The target was an HK97 gp10 family phage protein from unclassified Chloroflexota.

Target sequence: MSVTSADFQLHGRIENYREQLTEILAELDRLVREVMEQVNREKLEGKGKVLYEPLPPRWTLAWRAKGGRYEANLMAFAHGGALVIHGRTGLDRPFRNFASTLDRDRAAIEEEVLAQLATDVPFR

Starting minibinder: SEEELEEIVREFEEVMREYVRAGIIDEELKDKIIEEFFDELVNTGDPRRLRALLREQREFLEEWRRRQ

Backbone model:
């Protein structure tokens, strides 16, 4: 089976996009888990659990308190070469794993997680 | 399954090769089709939906060839 130059270019383009999304997802997963574990330690005395589920990518910080079980959730949707992060208190932000935006990415995620904790379990 | 999804990716690549060889898509549309396919894979990973999309594309290509 012969393979043309155009066939090599197409395969490479498809594989590059697949690898790019995989890498962006892995880095977002690392970042979200870090933030949720930090919040768990600082606000929940380590009593929460951080969970990940795919399809779509979803992260949950879950804990028990007076009144039952509570959750902070984030999800992401692939769109246009990025993962668009969504949270119920207003986060709607593309993540492309750019070093230049990483500090702001982390801050936005942390703010959303903390805001969700505040809406269900009050804290300052 | 993972095996099924990998087979679907290979089928997708084959369909894309046929589109390129037929000369009926430009580079911008090619990028959009690739993005949409992998966006769907990441967001749902549903083999039935992915195969249905590929079936529609193969049917379009077969009809286009009959007209040539």
């Amino acid at each position: 089976m012969s393979v043309t130059s155009a066939d090599f270019q197409l395969h490479g383009r498809i594989e590059n996009y697949r690898e790019q999304l995989t890498e962006i997802l892995a880095e977002l997963d690392r970042l979200v888990r870090e933030v949720m574990e930090q919040v768990n330690r600082e606000k929940l005395e380590g009593k929460g659990k951080v969970l990940y589920e795919p399809l779509p990518p979803r992260w949950t910080l879950a804990w028990r308190a007076k009144g039952g079980r509570y959750e902070a959730n984030l999800m992401a949707f692939a769109h246009g070469g990025a993962l668009v992060i969504h949270g119920r208190t207003g986060l709607d932000r593309p993540f492309r794993n750019f070093a230049s935006t990483l500090d702001r990415d982390r801050a936005a995620i942390e703010e959303e997680v903390l805001a969700q904790l505040a809406t269900d379990v009050p804290f300052r | 399954s993972e095996e099924e999804l990998e087979e679907i990716v290979r089928e997708f690549e084959e369909v894309m090769r046929e589109y390129v060889r037929a000369g009926i898509i430009d580079e911008e549309l090619k990028d959009k089709i690739i993005e949409e396919f992998f966006d769907e894979l990441v967001n749902t990973g549903d083999p039935r939906r992915l195969r249905a999309l590929l079936r529609e594309q193969r049917e379009f290509l077969e009809e286009w060839r009959r007209r040539q």

All structures and effects came from computation rather than experiment.

## Mutant 1

Changing the binder's R to Y at position 21 and T to N at position 44 was expected to enhance affinity. In the first helix, R21 had lacked a lasting contact, whereas Y21 lay against target V3 and hydrogen-bonded to target D7. Binder K30 also reached target L10, while position 44 still only grazed target L55. Tyrosine's ring and hydroxyl plausibly suited that mixed surface, though neither substitution was tested alone. This mutant became the current lead.

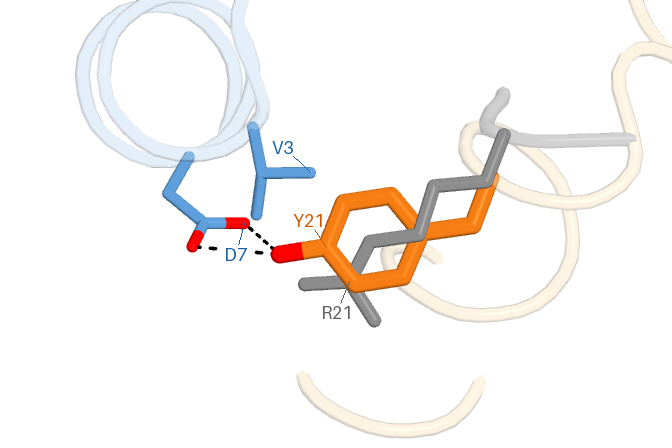
R to Y at position 21 near target V3 and D7, with the old side chain gray, the new one orange and target residues blue. Dashes in these pictures mark polar contacts in a single prediction; the text follows the consensus of the predictions, so the two can differ.

## Mutant 2

With E to I at position 6, E to L at 13 and L to V at 41, predicted affinity decreased sharply. No reliable bound arrangement emerged. Binder E6 had formed a salt bridge with target R18, and E13 a hydrogen bond with target H11, neither of which a hydrocarbon side chain could supply. Binder L41 had only brushed target L55.

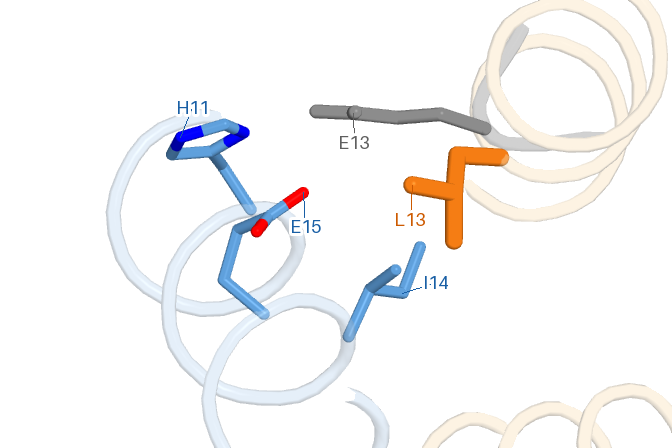
E to L at position 13, overlaid on the earlier pose, with target H11, I14 and E15.

## Mutant 3

I to L at position 34 and N to S at 43 were expected to hurt badly. The binder could not be placed with confidence. In its second helix, I34 had rested against target R13, I14 and Y17, while N43 met target F77 and hydrogen-bonded to the backbone of A78. Leucine's different branching or serine's shorter reach may have spoiled the fit.

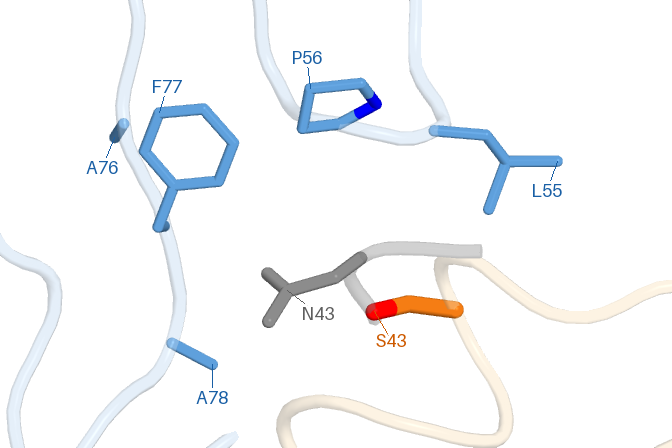
N to S at position 43, overlaid on the earlier pose, with target L55, P56, A76, F77 and A78.

## Mutant 4

The predicted effect of E to K at position 13, M to F at 16 and E to D at 35 was strongly negative. The complex became uncertain. Binder E13 had contacted target H11 and I14, M16 had covered target L10, and E35 had hydrogen-bonded to the target backbone at G80 and G81. A rigid ring at 16 or a shorter acid at 35 might have fitted poorly, but the substitutions could not be separated.

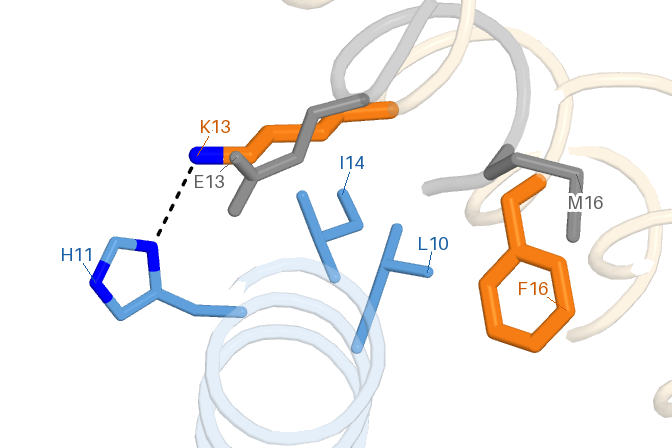
E to K at position 13 and M to F at 16, with target L10, H11 and I14.

## Mutant 5

Y to E at position 21, I to S at 25 and E to Y at 35 were expected to reduce affinity. Binder E21 lost tyrosine's contacts with target V3 and D7, and Y35 kept target Y17 but lost the backbone hydrogen bonds. Loop position 25 made no lasting contact either way. Binder E6 also lost its salt bridge, and E13 its packing against target H11 and I14, suggesting a loosened first helix.

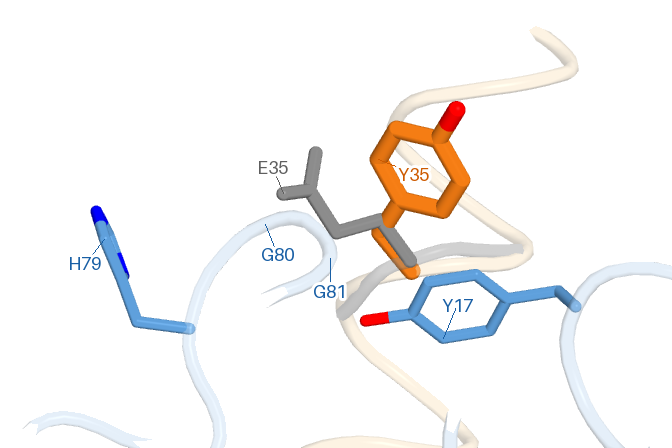
E to Y at position 35, with target Y17, H79, G80 and G81.

## Mutant 6

Predicted affinity decreased steeply with Y to R at position 21 and F to K at 38. No dependable complex was found. The starting design had tolerated R21, so suspicion fell on position 38, where a charge replaced a ring nestled against target I14, Y17 and R18.

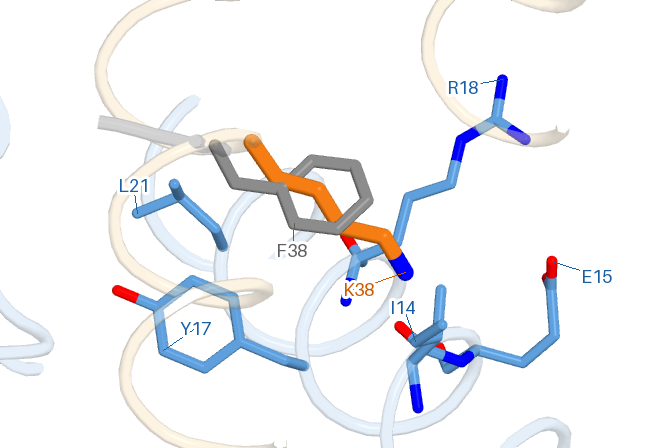
F to K at position 38, overlaid on the earlier pose, with target I14, E15, Y17, R18 and L21.

## Mutant 7

Combining R to E at position 17, I to F at 34 and E to Y at 35 had a large negative predicted effect. The binding mode was unresolved. Binder R17 had formed a salt bridge with target D7, which glutamate would probably repel. The added rings might also have crowded target Y17.

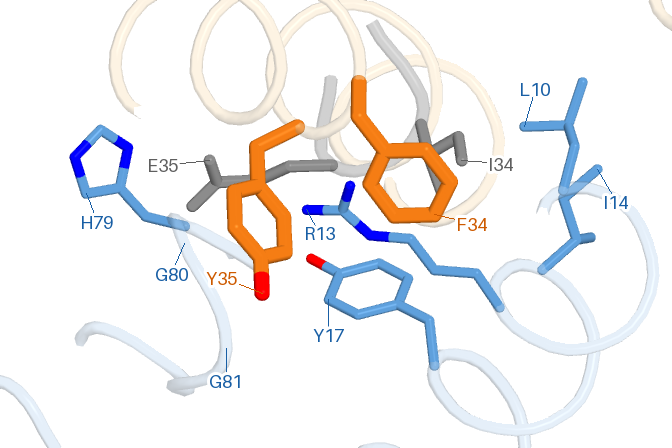
I to F at position 34 and E to Y at 35, with target L10, R13, I14, Y17, H79, G80 and G81.

## Mutant 8

R to Q at position 17 with E to P at 35 was expected to reduce affinity greatly. The binder's placement was unreliable. Glutamine removed the charge that paired with target D7, while proline removed the carboxylate near target G80 and could have distorted the second helix.

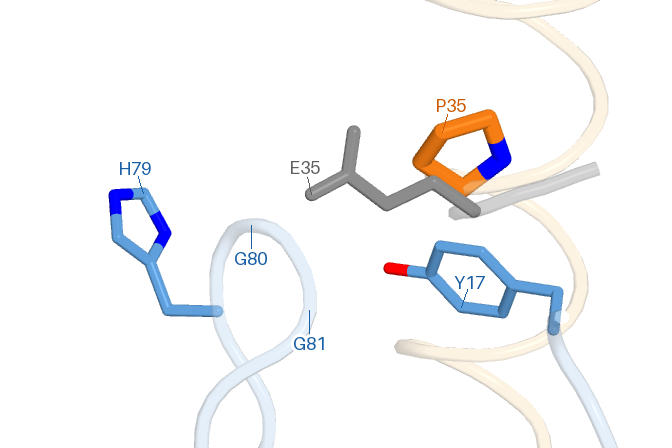
E to P at position 35, with target Y17, H79, G80 and G81.

## Mutant 9

For I to L at position 34 and D to E at 39, predicted affinity decreased heavily. No convincing interface formed. Binder D39 had touched target A78 and hydrogen-bonded to target Y17 and the G80 backbone, so a longer acid may have overshot. However, L34 had also appeared in mutant 3 and remained a possible cause.

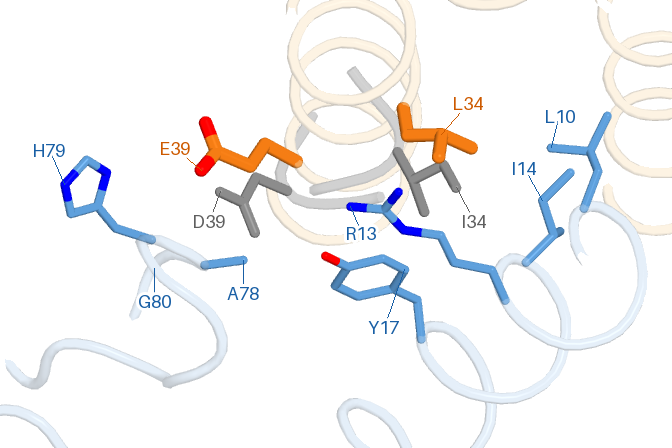
D to E at position 39 and I to L at 34, with target L10, R13, I14, Y17, A78, H79 and G80.

## Mutant 10

F to K at position 12, on its own, was expected to hurt severely. The model gave no trustworthy complex. Binder F12 had lain against target I14, and the result suggested that this spot needed a nonpolar partner, although the ring may also have supported the binder's fold.

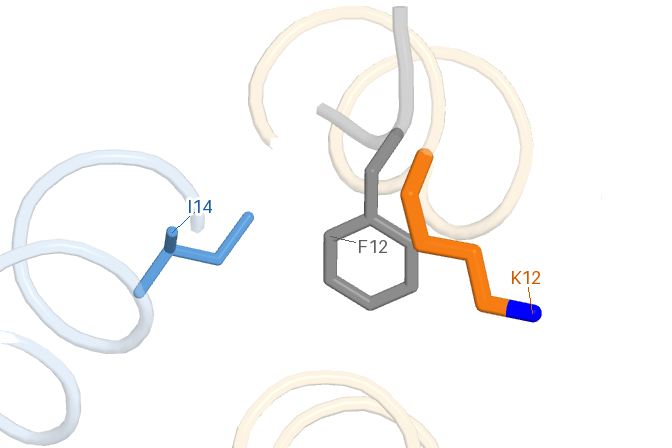
F to K at position 12, overlaid on the earlier pose, with target I14.

## Mutant 11

E to D at position 13, E to K at 35 and N to F at 44 were expected to reduce affinity drastically. The docking became doubtful. Binder D13 might have fallen short of target H11 and I14, and K35 could not accept hydrogen bonds from the target backbone. Binder N44 had had little contact to lose.

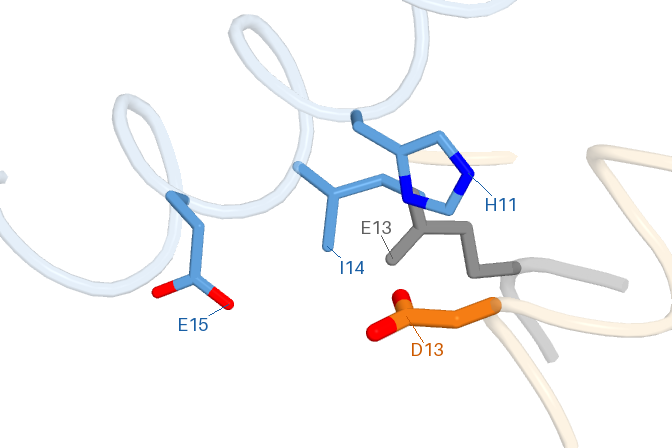
E to D at position 13, with target H11, I14 and E15.

## Mutant 12

The predicted effect was deeply negative for D to N at position 39 with N to E at 43. No clear bound position emerged. Both original side chains had met the target around A78. Neutralizing binder D39 could have weakened its hydrogen bonds, while E43 lacked asparagine's ability to donate one.

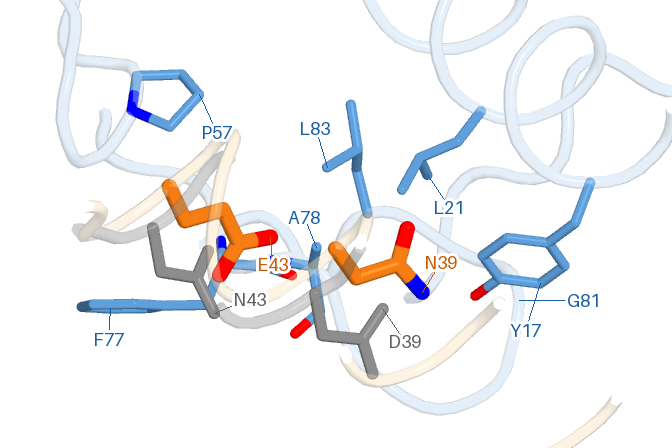
N to E at position 43 and D to N at 39, overlaid on the earlier pose, with target Y17, L21, P57, F77, A78, G81 and L83.

## Mutant 13

E to K at position 6, M to Q at 16 and D to N at 39 were expected to hurt considerably. The interface could not be modelled reliably. The substitutions set a like charge near target R18, put a polar group beside target L10 and neutralized the partner of target Y17. Any could have contributed.

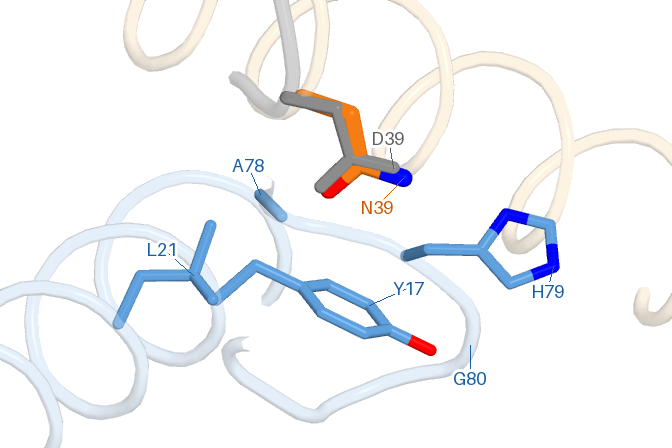
D to N at position 39, with target Y17, L21, A78, H79 and G80.

## Mutant 14

With V to R at position 20 and E to G at 35, predicted affinity decreased dramatically. The complex was again ill-defined. Binder V20 had made no persistent contact, so contacts said little about arginine's role. Glycine at 35 gave up the side chain that met target Y17, G80 and G81, and may have weakened the helix.

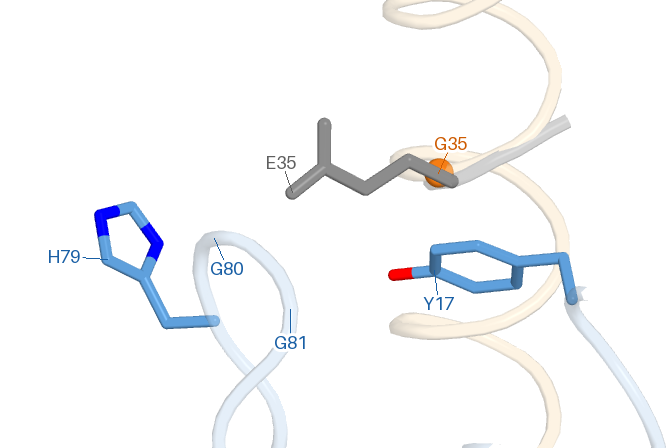
E to G at position 35, with target Y17, H79, G80 and G81.

## Mutant 15

E to K at position 13, this time alone, was expected to help. The binder lost its hydrogen bond to target H11 but kept contact with I14 and gained a salt bridge to E15. Lysine apparently turned an unfavorable pairing of acids into an attraction, which also pointed to the other substitutions as the trouble in mutant 4. This became the current lead.

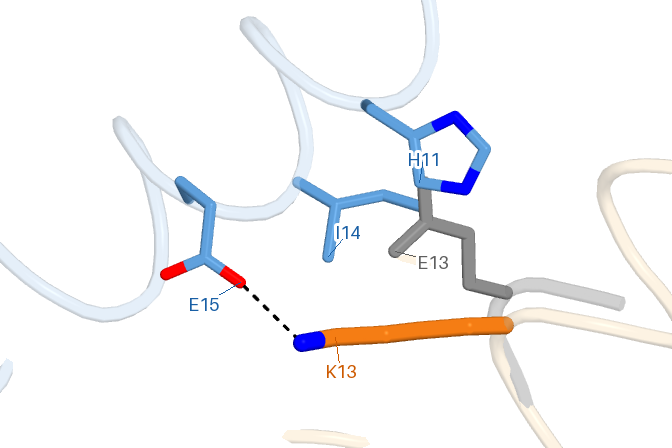
E to K at position 13, with target H11, I14 and E15.

## Mutant 16

I to K at position 25 and N to Y at 44 had a strongly negative predicted effect. No credible arrangement was obtained. Binder I25 had no regular target partner and N44 merely skimmed target L55, so the contacts did not explain the result.

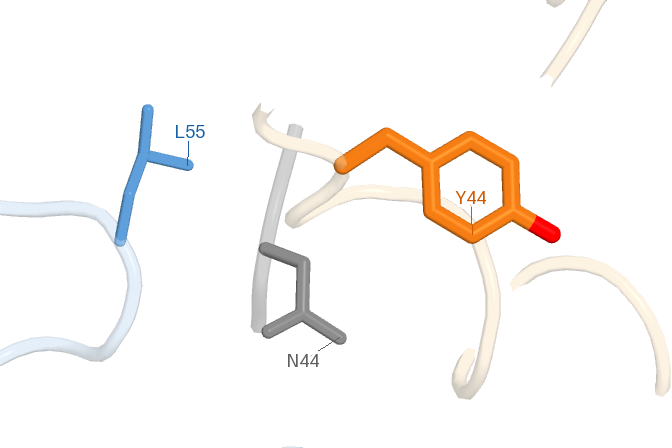
N to Y at position 44, overlaid on the earlier pose, with target L55.

## Mutant 17

Y to Q at position 21 left predicted affinity essentially unchanged. In the current lead, binder Y21 had touched only target V3, and glutamine lost that contact. Binder K30 left target L10, while E27 gained a backbone hydrogen bond with target R13. The ring seemed dispensable here, but the current lead stayed, retaining Y21.

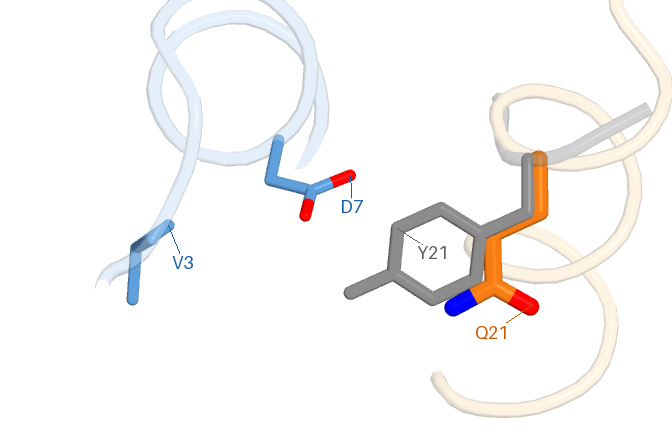
Y to Q at position 21, with target V3 and D7.

## Mutant 18

With I to K at position 25, N to Y at 44 and Q to H at 57, predicted affinity increased greatly. Binder Y44 lightly touched target L55 and F77, D39 gained contact with target H79, and E27 gained a backbone hydrogen bond with target R13. Neither K25 nor H57, in the third helix, engaged the target persistently. Only H57 distinguished this from mutant 16, so it may have acted through the binder's fold, though the contacts did not account for so large a reversal. All three substitutions entered the current lead.

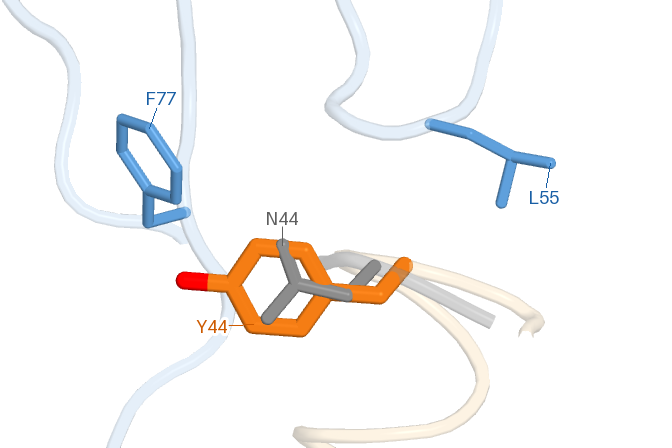
N to Y at position 44, with target L55 and F77.

## Mutant 19

V to A at position 20 and V to M at 42 were expected to reduce affinity. In the current lead, binder V20 sat against target A6, D7 and L10, whereas alanine only grazed L10. Binder M42 kept target L21, P57 and A78 and added L25, and I34 regained target R13. The loss at 20 may have outweighed these gains, or methionine may have been too bulky.

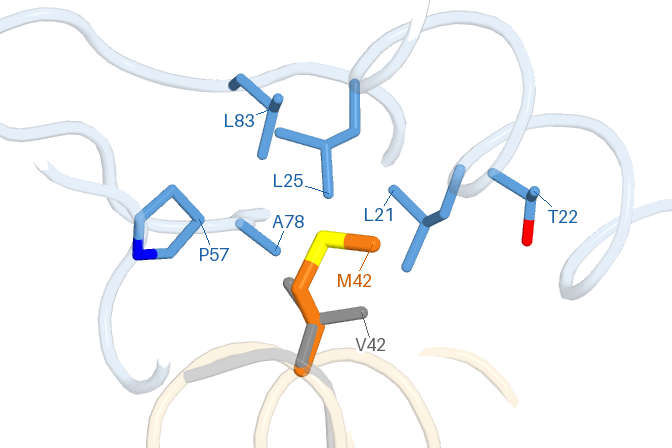
V to M at position 42, with target L21, T22, L25, P57, A78 and L83.

## What the predictions favored

Mutant 18 was the best design overall, with a confidently modelled interface and predicted affinity far above the start.

Final sequence: SEEELEEIVREFKEVMREYVYAGIKDEELKDKIIEEFFDELVNYGDPRRLRALLREHREFLEEWRRRQ

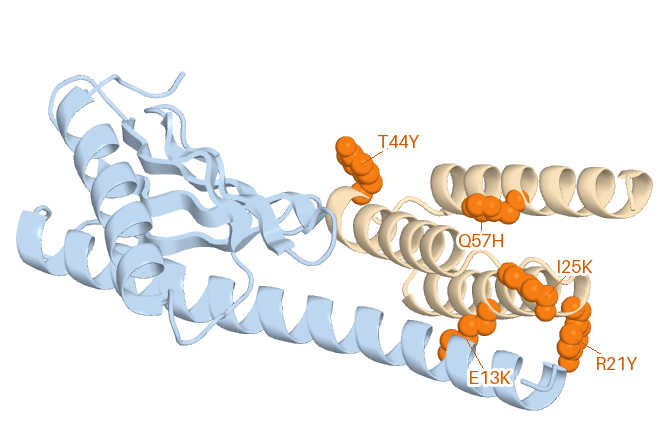
The final complex, with the target pale blue, the binder pale orange and side chains changed from the start as orange spheres.

The predictions favored nonpolar binder residues along the target's helical face: F12, M16, I34 and F38 around target L10, I14 and Y17, with V20 near target A6 and V42 against target L21, P57 and A78. Around them lay complementary charges, pairing binder E6 with target R18, K13 with E15, R17 with D7, and E27 and D31 with R13. Binder E35 lay against target Y17, while D39 and N43 supplied hydrogen bonds to Y17 and the target backbone at G80 and A78. Position 21 tolerated glutamine, and K25 with Y44 was favored only alongside H57.

The predictions argued against lysine at 12 and, less directly, against a charge at 38, shrinking V20, removing salt bridges, or altering positions 34, 35, 39 and 43, even conservatively. Those latter cautions rested on combined substitutions, so each position's share remained uncertain.